# Substitutions in a minibinder against a Mesorhizobium phospholipase D-like domain-containing protein

Target sequence: MDAMTAIGKVLKEAQSRLLVVDPYLDHTILTDFAAMAAEGVKIDLLADAFAPKTIATLVPAVQRWAAQYGAKRPIEARATAPRLLHDRLIVVDDAKVWTVSQSFKDLATRSPASITVSPAEVATLKSAAYSDMWATATPL

Starting binder sequence: SVYFEDYNIYLAYYIVKEGDYIIPVLAGVLFNDNGSFTVLFIEDYKRPRSEEEKYKKRYSFELDGDKVYITRGDYKYVFDLDKKELERLN

Co-folded model of the target and the binder:
């Protein structure tokens, strides 16, 4: 459970925005994790079109979240073209980057995992790269 | 959860926990040819938290021709794969 506790702590640190990058995102990011973030924090979810059956459960989960929370917990999900995502990470407030050793769907089944803060130089590069990918990704 | 390849329809089932309630979510998702998704329906009636084990264990999808007979805890449905329509039977 150390990884689950650590992820909750990371999500609670966000003050303005969380960008979650995971090629295999599914509904579990919402059912098991996202409510740990403070109200008002924008939650941006970036998945990869390579795994459409996995993404398929994310789409109705995002619709339900938006209906339940509205502007109190703003959310958006997008997908990149297939095979463009190679990282699993959380970008906190466009600044800190935490890498996660497993996809969130695997964390939800309590698989062993680690979460590690990236050095500032790497965090700057990753944050910029994924902000660019987010800008061109297709809304789900 | 079950995928009907000939129709590009995915029937998703998962449970949301929310305080004293659970929300067993049943949703139909169409995979469009252009890579986008269409949500065909969402059935998400709340149930008491005490029923969690029932809704985790009592669900099924049974194909008969173009129709899928669905059990979701105490609820039963038929989903027509051609018409893309869900009907609750009880």
């Amino acid at each position: 459970m150390d990884a689950m506790t650590a992820i909750g702590k990371v999500l609670k640190e966000a003050q303005s925005r969380l960008l979650v990058v995971d090629p295999y995102l599914d509904h579990t990011i919402l059912t098991d994790f996202a409510a740990m973030a403070a109200e008002g924090v924008k939650i941006d979810l970036l998945a990869d079109a390579f795994a459409p059956k996995t993404i398929a459960t994310l789409v109705p989960a995002v619709q339900r979240w938006a209906a339940q929370y509205g502007a109190k917990r703003p959310i958006e999900a997008r997908a990149t073209a297939p095979r463009l995502l190679h990282d699993r990470l959380i970008v906190v407030d466009d600044a800190k980057v935490w890498t996660v050793s497993q996809s969130f769907k695997d964390l939800a089944t309590r698989s062993p995992a680690s979460i590690t803060v990236s050095p500032a130089e790497v965090a700057t590069l990753k944050s910029a790269a994924y902000s660019d990918m987010w800008a061109t990704a297709t809304p789900l | 959860s079950v995928y009907f390849e000939d129709y590009n329809i995915y029937l998703a089932y998962y449970i949301v926990k929310e305080g004293d309630y659970i929300i067993p979510v049943l949703a139909g998702v169409l995979f469009n040819d252009n890579g986008s998704f269409t949500v065909l329906f969402i059935e998400d009636y709340k149930r008491p938290r005490s029923e969690e084990e029932k809704y985790k264990k009592r669900y099924s999808f049974e194909l008969d021709g173009d129709k899928v007979y669905i059990t979701r805890g105490d609820y039963k449905y038929v989903f027509d794969l051609d018409k893309k329509e869900l009907e609750r039977l009880n």

The target was a phospholipase D-like domain-containing protein from Mesorhizobium, or possibly one domain of it. The site centred on a helical stretch from P52 to R64, where the small side chains of A56, T57, P60 and A61 lay between the positively charged K53 and R64. Target H27, T31 and L140 bordered this patch.

The 90-residue binder met the site mainly with its second, third and fourth strands. Each design was made from the best one so far, called the template, and compared with it. All structures and binding changes were computed rather than measured, the latter from how a structure prediction model scored each interface.

## 1. Y14H/A27G

Binder Y14, on strand 2, touched target H27, T31 and A61 and hydrogen-bonded to the A61 backbone, while binder A27, on strand 3, rested on target P60. With Y14H/A27G, predicted binding was far weaker, and no reliable bound arrangement emerged. Histidine may have lacked the reach of tyrosine, and glycine may have loosened the strand while removing a methyl group from the interface.

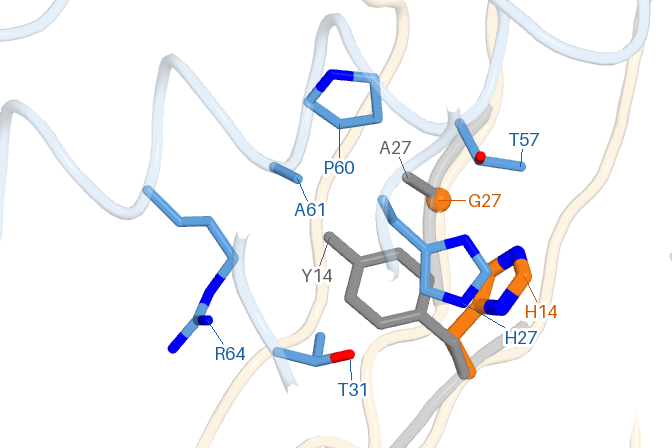
Y14H/A27G overlaid on the template's pose near target H27, T31, P60 and A61, with old side chains in gray, new ones in orange and target residues in blue. The close-ups each come from a single predicted structure, whose polar contacts are dashed; the text goes by what most predictions agree on, which may be fewer bonds.

## 2. D44E/R47K

D44E/R47K preserved both charges on strand 4, where binder D44 formed a salt bridge with target R64 and binder R47 had no regular partner. The design ranked worse and could not be placed on the target with confidence. No contacts were therefore available to explain the loss or assign it to either substitution.

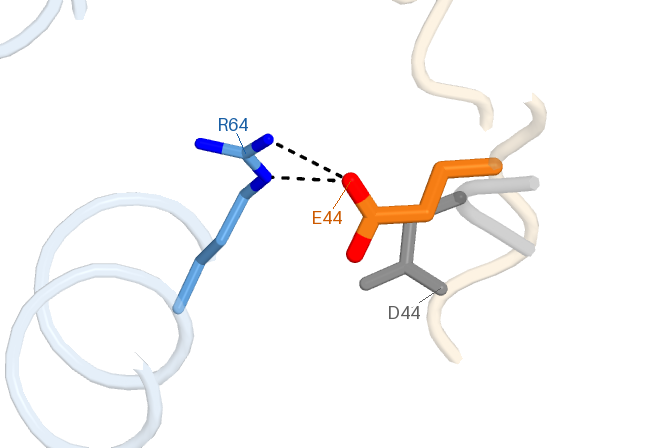
D44E beside target R64.

## 3. A12V/T71I

A12V/T71I enlarged binder A12, which touched target T57 from strand 2, and replaced binder T71, which made no lasting contact from strand 6. Computed binding went up sharply, and this design became the template.

V12 reached both A56 and T57 of the target, whereas I71 stayed out of the interface. Binder S1 and Y10 gained contacts with target K53 and P52, respectively, while others lapsed, including a hydrogen bond from binder E18 to target Q68. Valine suits a β-strand and plausibly filled the space over the helix better than alanine, although a contribution from I71 could not be excluded.

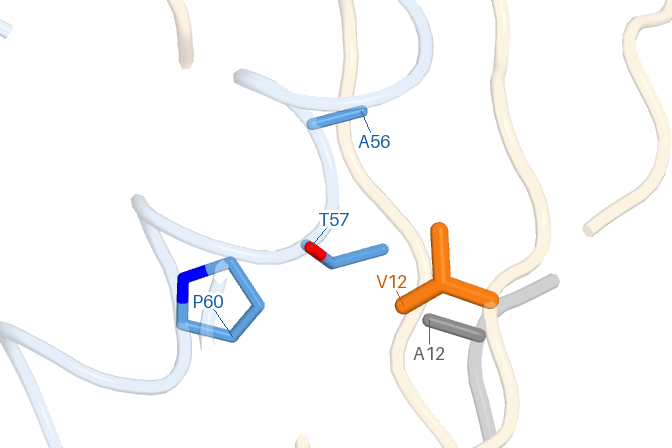
A12V facing target A56, T57 and P60.

## 4. V29L/V39D

Binder V29 on strand 3 lay against target P60, and binder V39 on strand 4 against target Q63. V29L/V39D proved far inferior by the score. The binder adopted a different pose, with L29 over target A56, T57 and P60, and D39 in a salt bridge with target K53. The added bulk or charge probably fitted the original interface poorly, and the new ion pair evidently did not compensate.

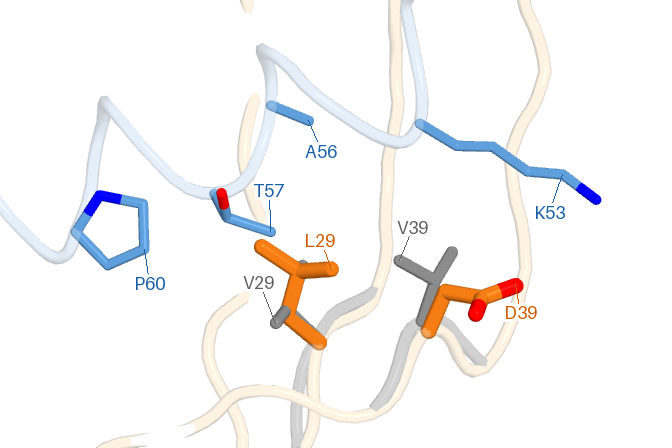
V29L/V39D near target K53, A56, T57 and P60, with the old binder overlaid on the new pose.

## 5. Y10R/Y14F

Y10R/Y14F replaced two tyrosines on strand 2, of which Y10 covered target P52, K53 and A56, and Y14 now touched only target H27. Predicted binding was weaker. R10 kept target K53 and A56 but lost P52, while F14 spread across target H27, T31, T57 and A61. Binder F37 also lost target P52 and A56. A positive charge beside target K53 may have been unfavourable, as may the removal of the hydroxyl at position 14.

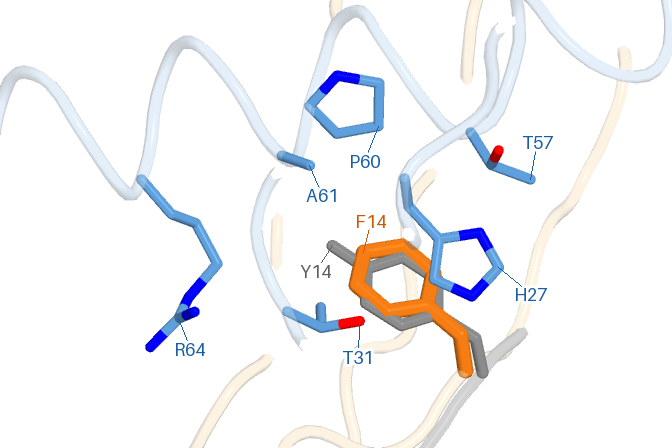
Y14F among target H27, T31, T57 and A61.

## 6. Y14K/F37M

Binder F37, on strand 4, sat among target P52, I55, A56, V59 and L140, and binder Y14 adjoined target H27. Replacing both rings through Y14K/F37M gave a design that ranked far worse, with no dependable pose. Flexible chains may have been poor stand-ins for rigid aromatic surfaces, even though methionine remained hydrophobic.

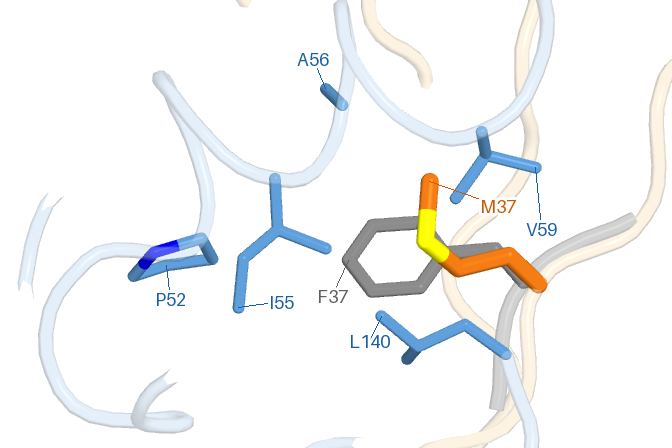
F37M superimposed on the template's pose among target P52, I55, A56, V59 and L140.

## 7. Y10W/I42D

Y10W/I42D enlarged the binder ring over target P52, K53 and A56 and put an acid in place of the strand 4 isoleucine that met target P60, Q63 and R64. Computed binding fell steeply, and the binder's placement became uncertain. Despite the nearby arginine, aspartate probably lost nonpolar packing and was costly to strip of water. Tryptophan may also have been too bulky.

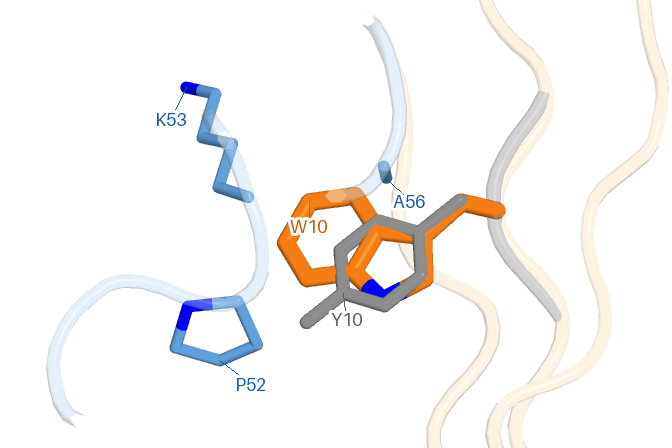
Y10W laid over the template's pose beside target P52, K53 and A56.

## 8. Y10F/V12K

Binder Y10 and V12 together covered target P52, K53, A56 and T57. After Y10F/V12K, the design was far inferior by the score and yielded no trustworthy complex. A long, charged lysine seemed ill suited to the close fit against target A56 and T57, though the effect of losing the tyrosine hydroxyl was not tested separately.

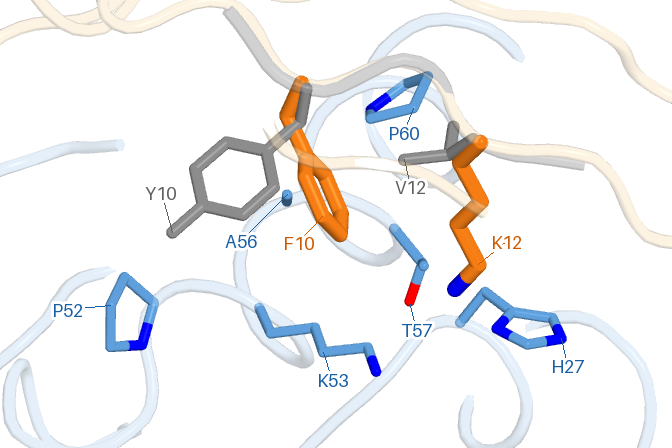
Y10F/V12K overlaid on the template's pose near target P52, K53, A56 and T57.

## 9. V12H/Y14F

V12H/Y14F introduced a polar ring where binder V12 met target A56 and T57, and removed the hydroxyl from the binder tyrosine next to target H27. Predicted binding was much weaker, and the model did not settle on a pose. Y14F had also appeared in design 5, which retained a pose, so suspicion fell mainly on histidine crowding the helix.

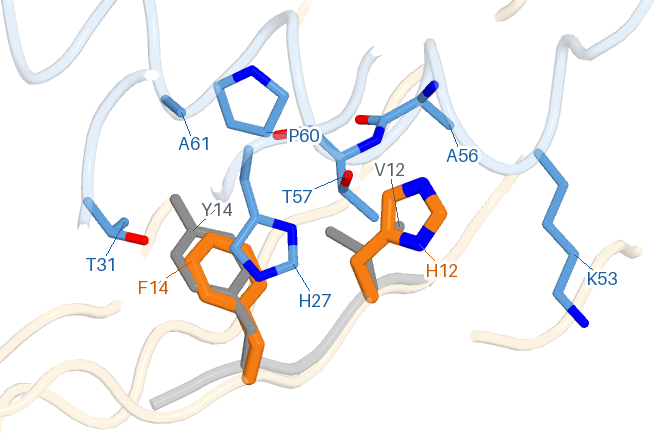
V12H/Y14F placed on the template's pose near target H27, T31, A56 and T57.

## 10. Y10L/F37V

Y10L/F37V put smaller aliphatic side chains in place of binder Y10, over target P52, K53 and A56, and binder F37, in the hydrophobic patch around target I55, V59 and L140. The design ranked worse. L10 only grazed target K53, A56 and T57, and V37 retained target V59 alone. Hydrophobicity without the reach of the rings was apparently insufficient, even though binder Y14 regained target T31 and A61.

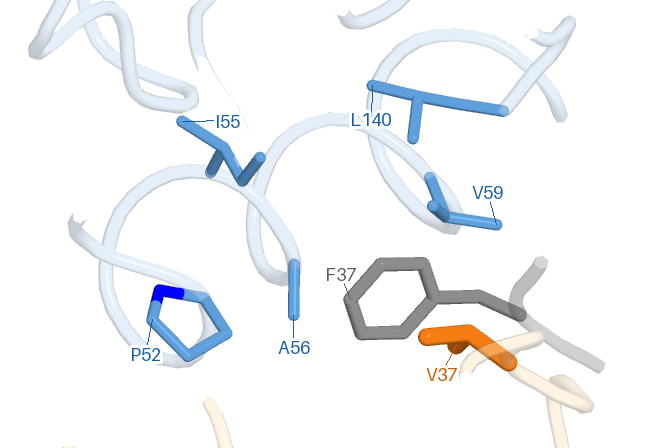
F37V with target P52, I55, A56, V59 and L140.

## 11. Y13T/R72W

Neither binder Y13 on strand 2 nor binder R72 on strand 6 touched the target consistently. With Y13T/R72W, computed binding went up, and both substitutions were carried into the template.

The new residues also remained outside the interface. Binder Y14 added contacts with target T31 and A61, while binder S1 left target K53. Neighbouring side chains on a strand point to opposite faces, so T13 might have adjusted Y14 from behind, but the contacts offered no direct explanation.

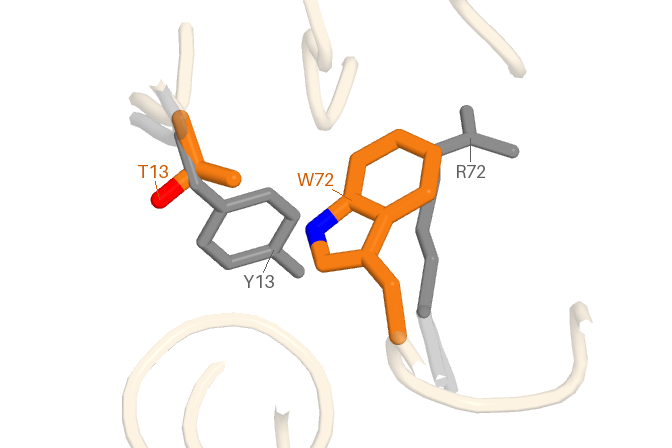
Y13T/R72W, with no target residue near enough to be drawn.

## 12. Y7H/Y55F

Y7H/Y55F changed two binder tyrosines, one in a loop and one in helix 1, neither with a stable partner on the target. Predicted binding was essentially unchanged, and the template was kept. H7 and F55 likewise made no persistent contact, consistent with positions that mattered little to recognition.

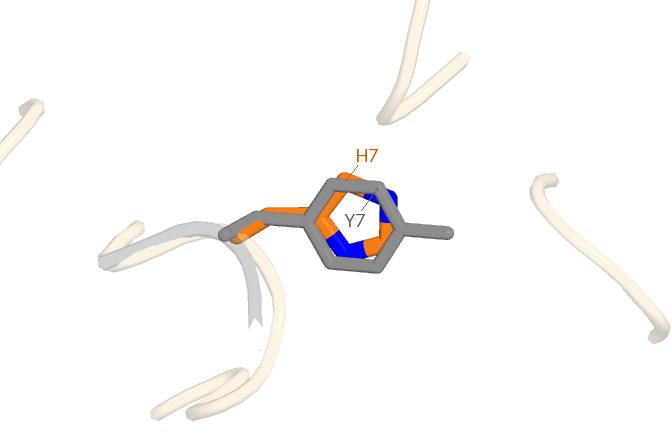
Y7H, with no target residue within drawing range.

## 13. Y10N/A27K

Y10N/A27K shortened the binder side chain over target P52, K53 and A56 and lengthened the one facing target P60. The result ranked far worse and lacked a credible pose. Lysine probably could not fit where alanine had approached the proline so closely, and asparagine would have offered much less packing surface than tyrosine.

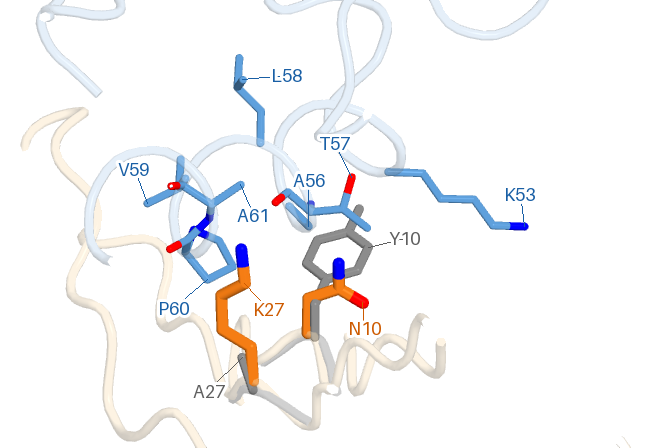
Y10N/A27K superimposed on the template's pose near target K53, A56, T57 and P60.

## 14. Y14S/V16H

Binder Y14 spanned target H27, T31 and A61, while V16, further along strand 2, only brushed target T31 and R64. Y14S/V16H sent computed binding far down. S14 kept only target H27, and H16 rested against target T31. The loss of aromatic coverage was the likelier cause, although histidine may have carried its own penalty.

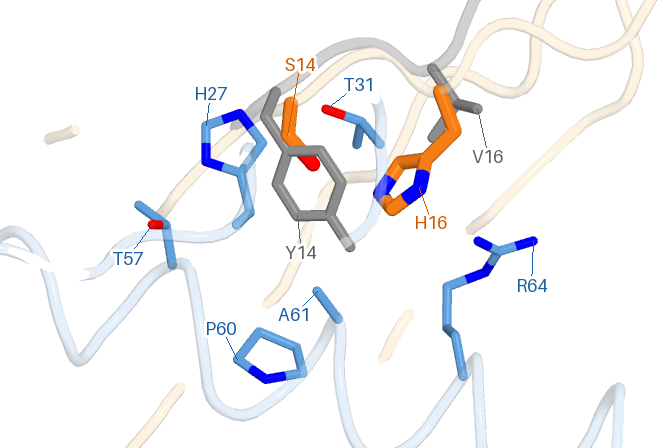
Y14S/V16H beside target H27, T31, A61 and R64.

## 15. V16D/I42E

V16D/I42E placed acids at binder V16, lightly in contact with target T31 and R64, and binder I42, seated against target P60, Q63 and R64. By the score the design was far inferior, and its bound geometry was unresolved. As in design 7, being near an arginine did not appear to make a nonpolar position suitable for a carboxylate. Repulsion from binder D44 may have added to the cost.

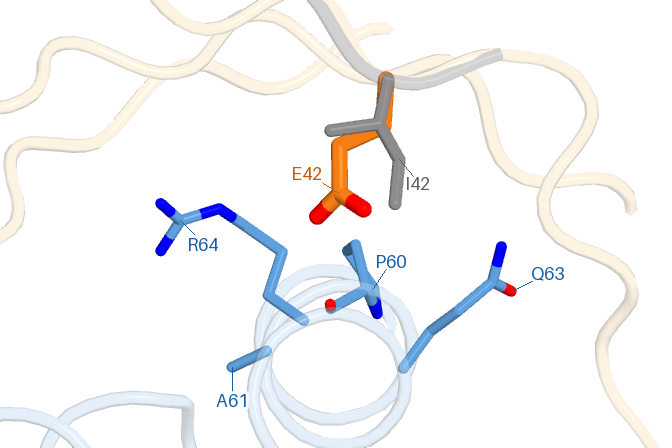
I42E laid over the template's pose near target P60, A61, Q63 and R64.

## 16. F31K/D44E

F31K/D44E replaced the strand 3 phenylalanine that touched target P52 and lengthened the binder acid paired with target R64. Predicted binding was stronger, and the design became the template.

K31 still lay against target P52, and E44 preserved the salt bridge. Binder V39 gained target P60, while binder F37 lost target A56. Lysine's methylene groups may have supplied enough packing while its charge stayed solvated. Since D44E had also been part of the lower-ranked design 2, on an earlier template, glutamate could not be considered beneficial in itself.

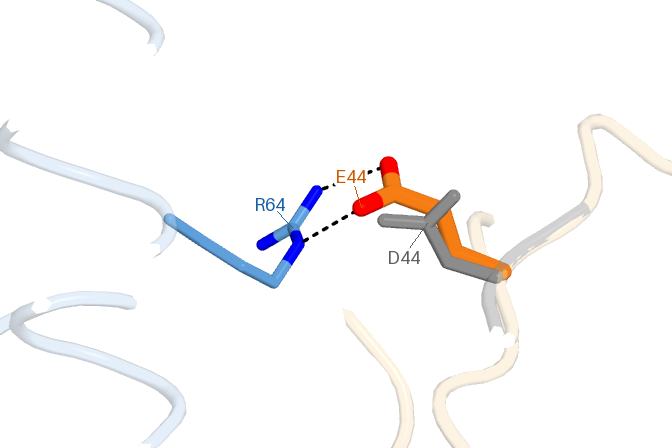
D44E next to target R64.

## The final design and the preferences of the site

Design 16 was the best overall. It carried A12V/Y13T/F31K/D44E/T71I/R72W, ranked far better than the starting binder and had a confidently predicted interface.

Final sequence: SVYFEDYNIYLVTYIVKEGDYIIPVLAGVLKNDNGSFTVLFIEEYKRPRSEEEKYKKRYSFELDGDKVYIIWGDYKYVFDLDKKELERLN

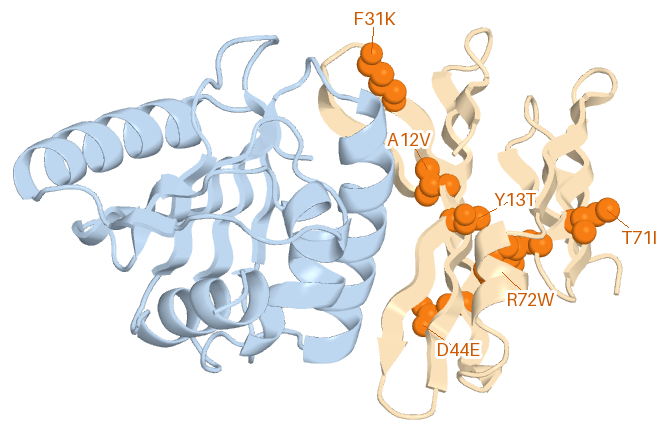
The final complex, with the target in pale blue, the binder in pale orange and side chains differing from the start as orange spheres.

The predictions favoured a largely nonpolar sheet face fitted closely to the target's helical patch, although the pairing of substitutions left each positional preference an inference. Compact binder side chains occupied the centre: valine at 12 over target A56 and T57, and alanine at 27 and valine at 29 over target P60. Binder V39 and I42 extended this packing towards target Q63 and R64.

Around that centre, the favoured designs kept aromatic residues, with binder Y10 over target P52, K53 and A56, binder Y14 over target H27, T31 and A61, and binder F37 against target P52, I55, V59 and L140. They also kept an acid at binder position 44, where either aspartate or glutamate could pair with target R64. Position 31 accepted lysine, and some changes outside the interface accompanied gains.

The predictions argued against giving up the rings at binder positions 10, 14 and 37, against side chains larger than valine at 12 and 29, against glycine or lysine at 27, and against acids at 39 and 42, even with a positive target residue nearby.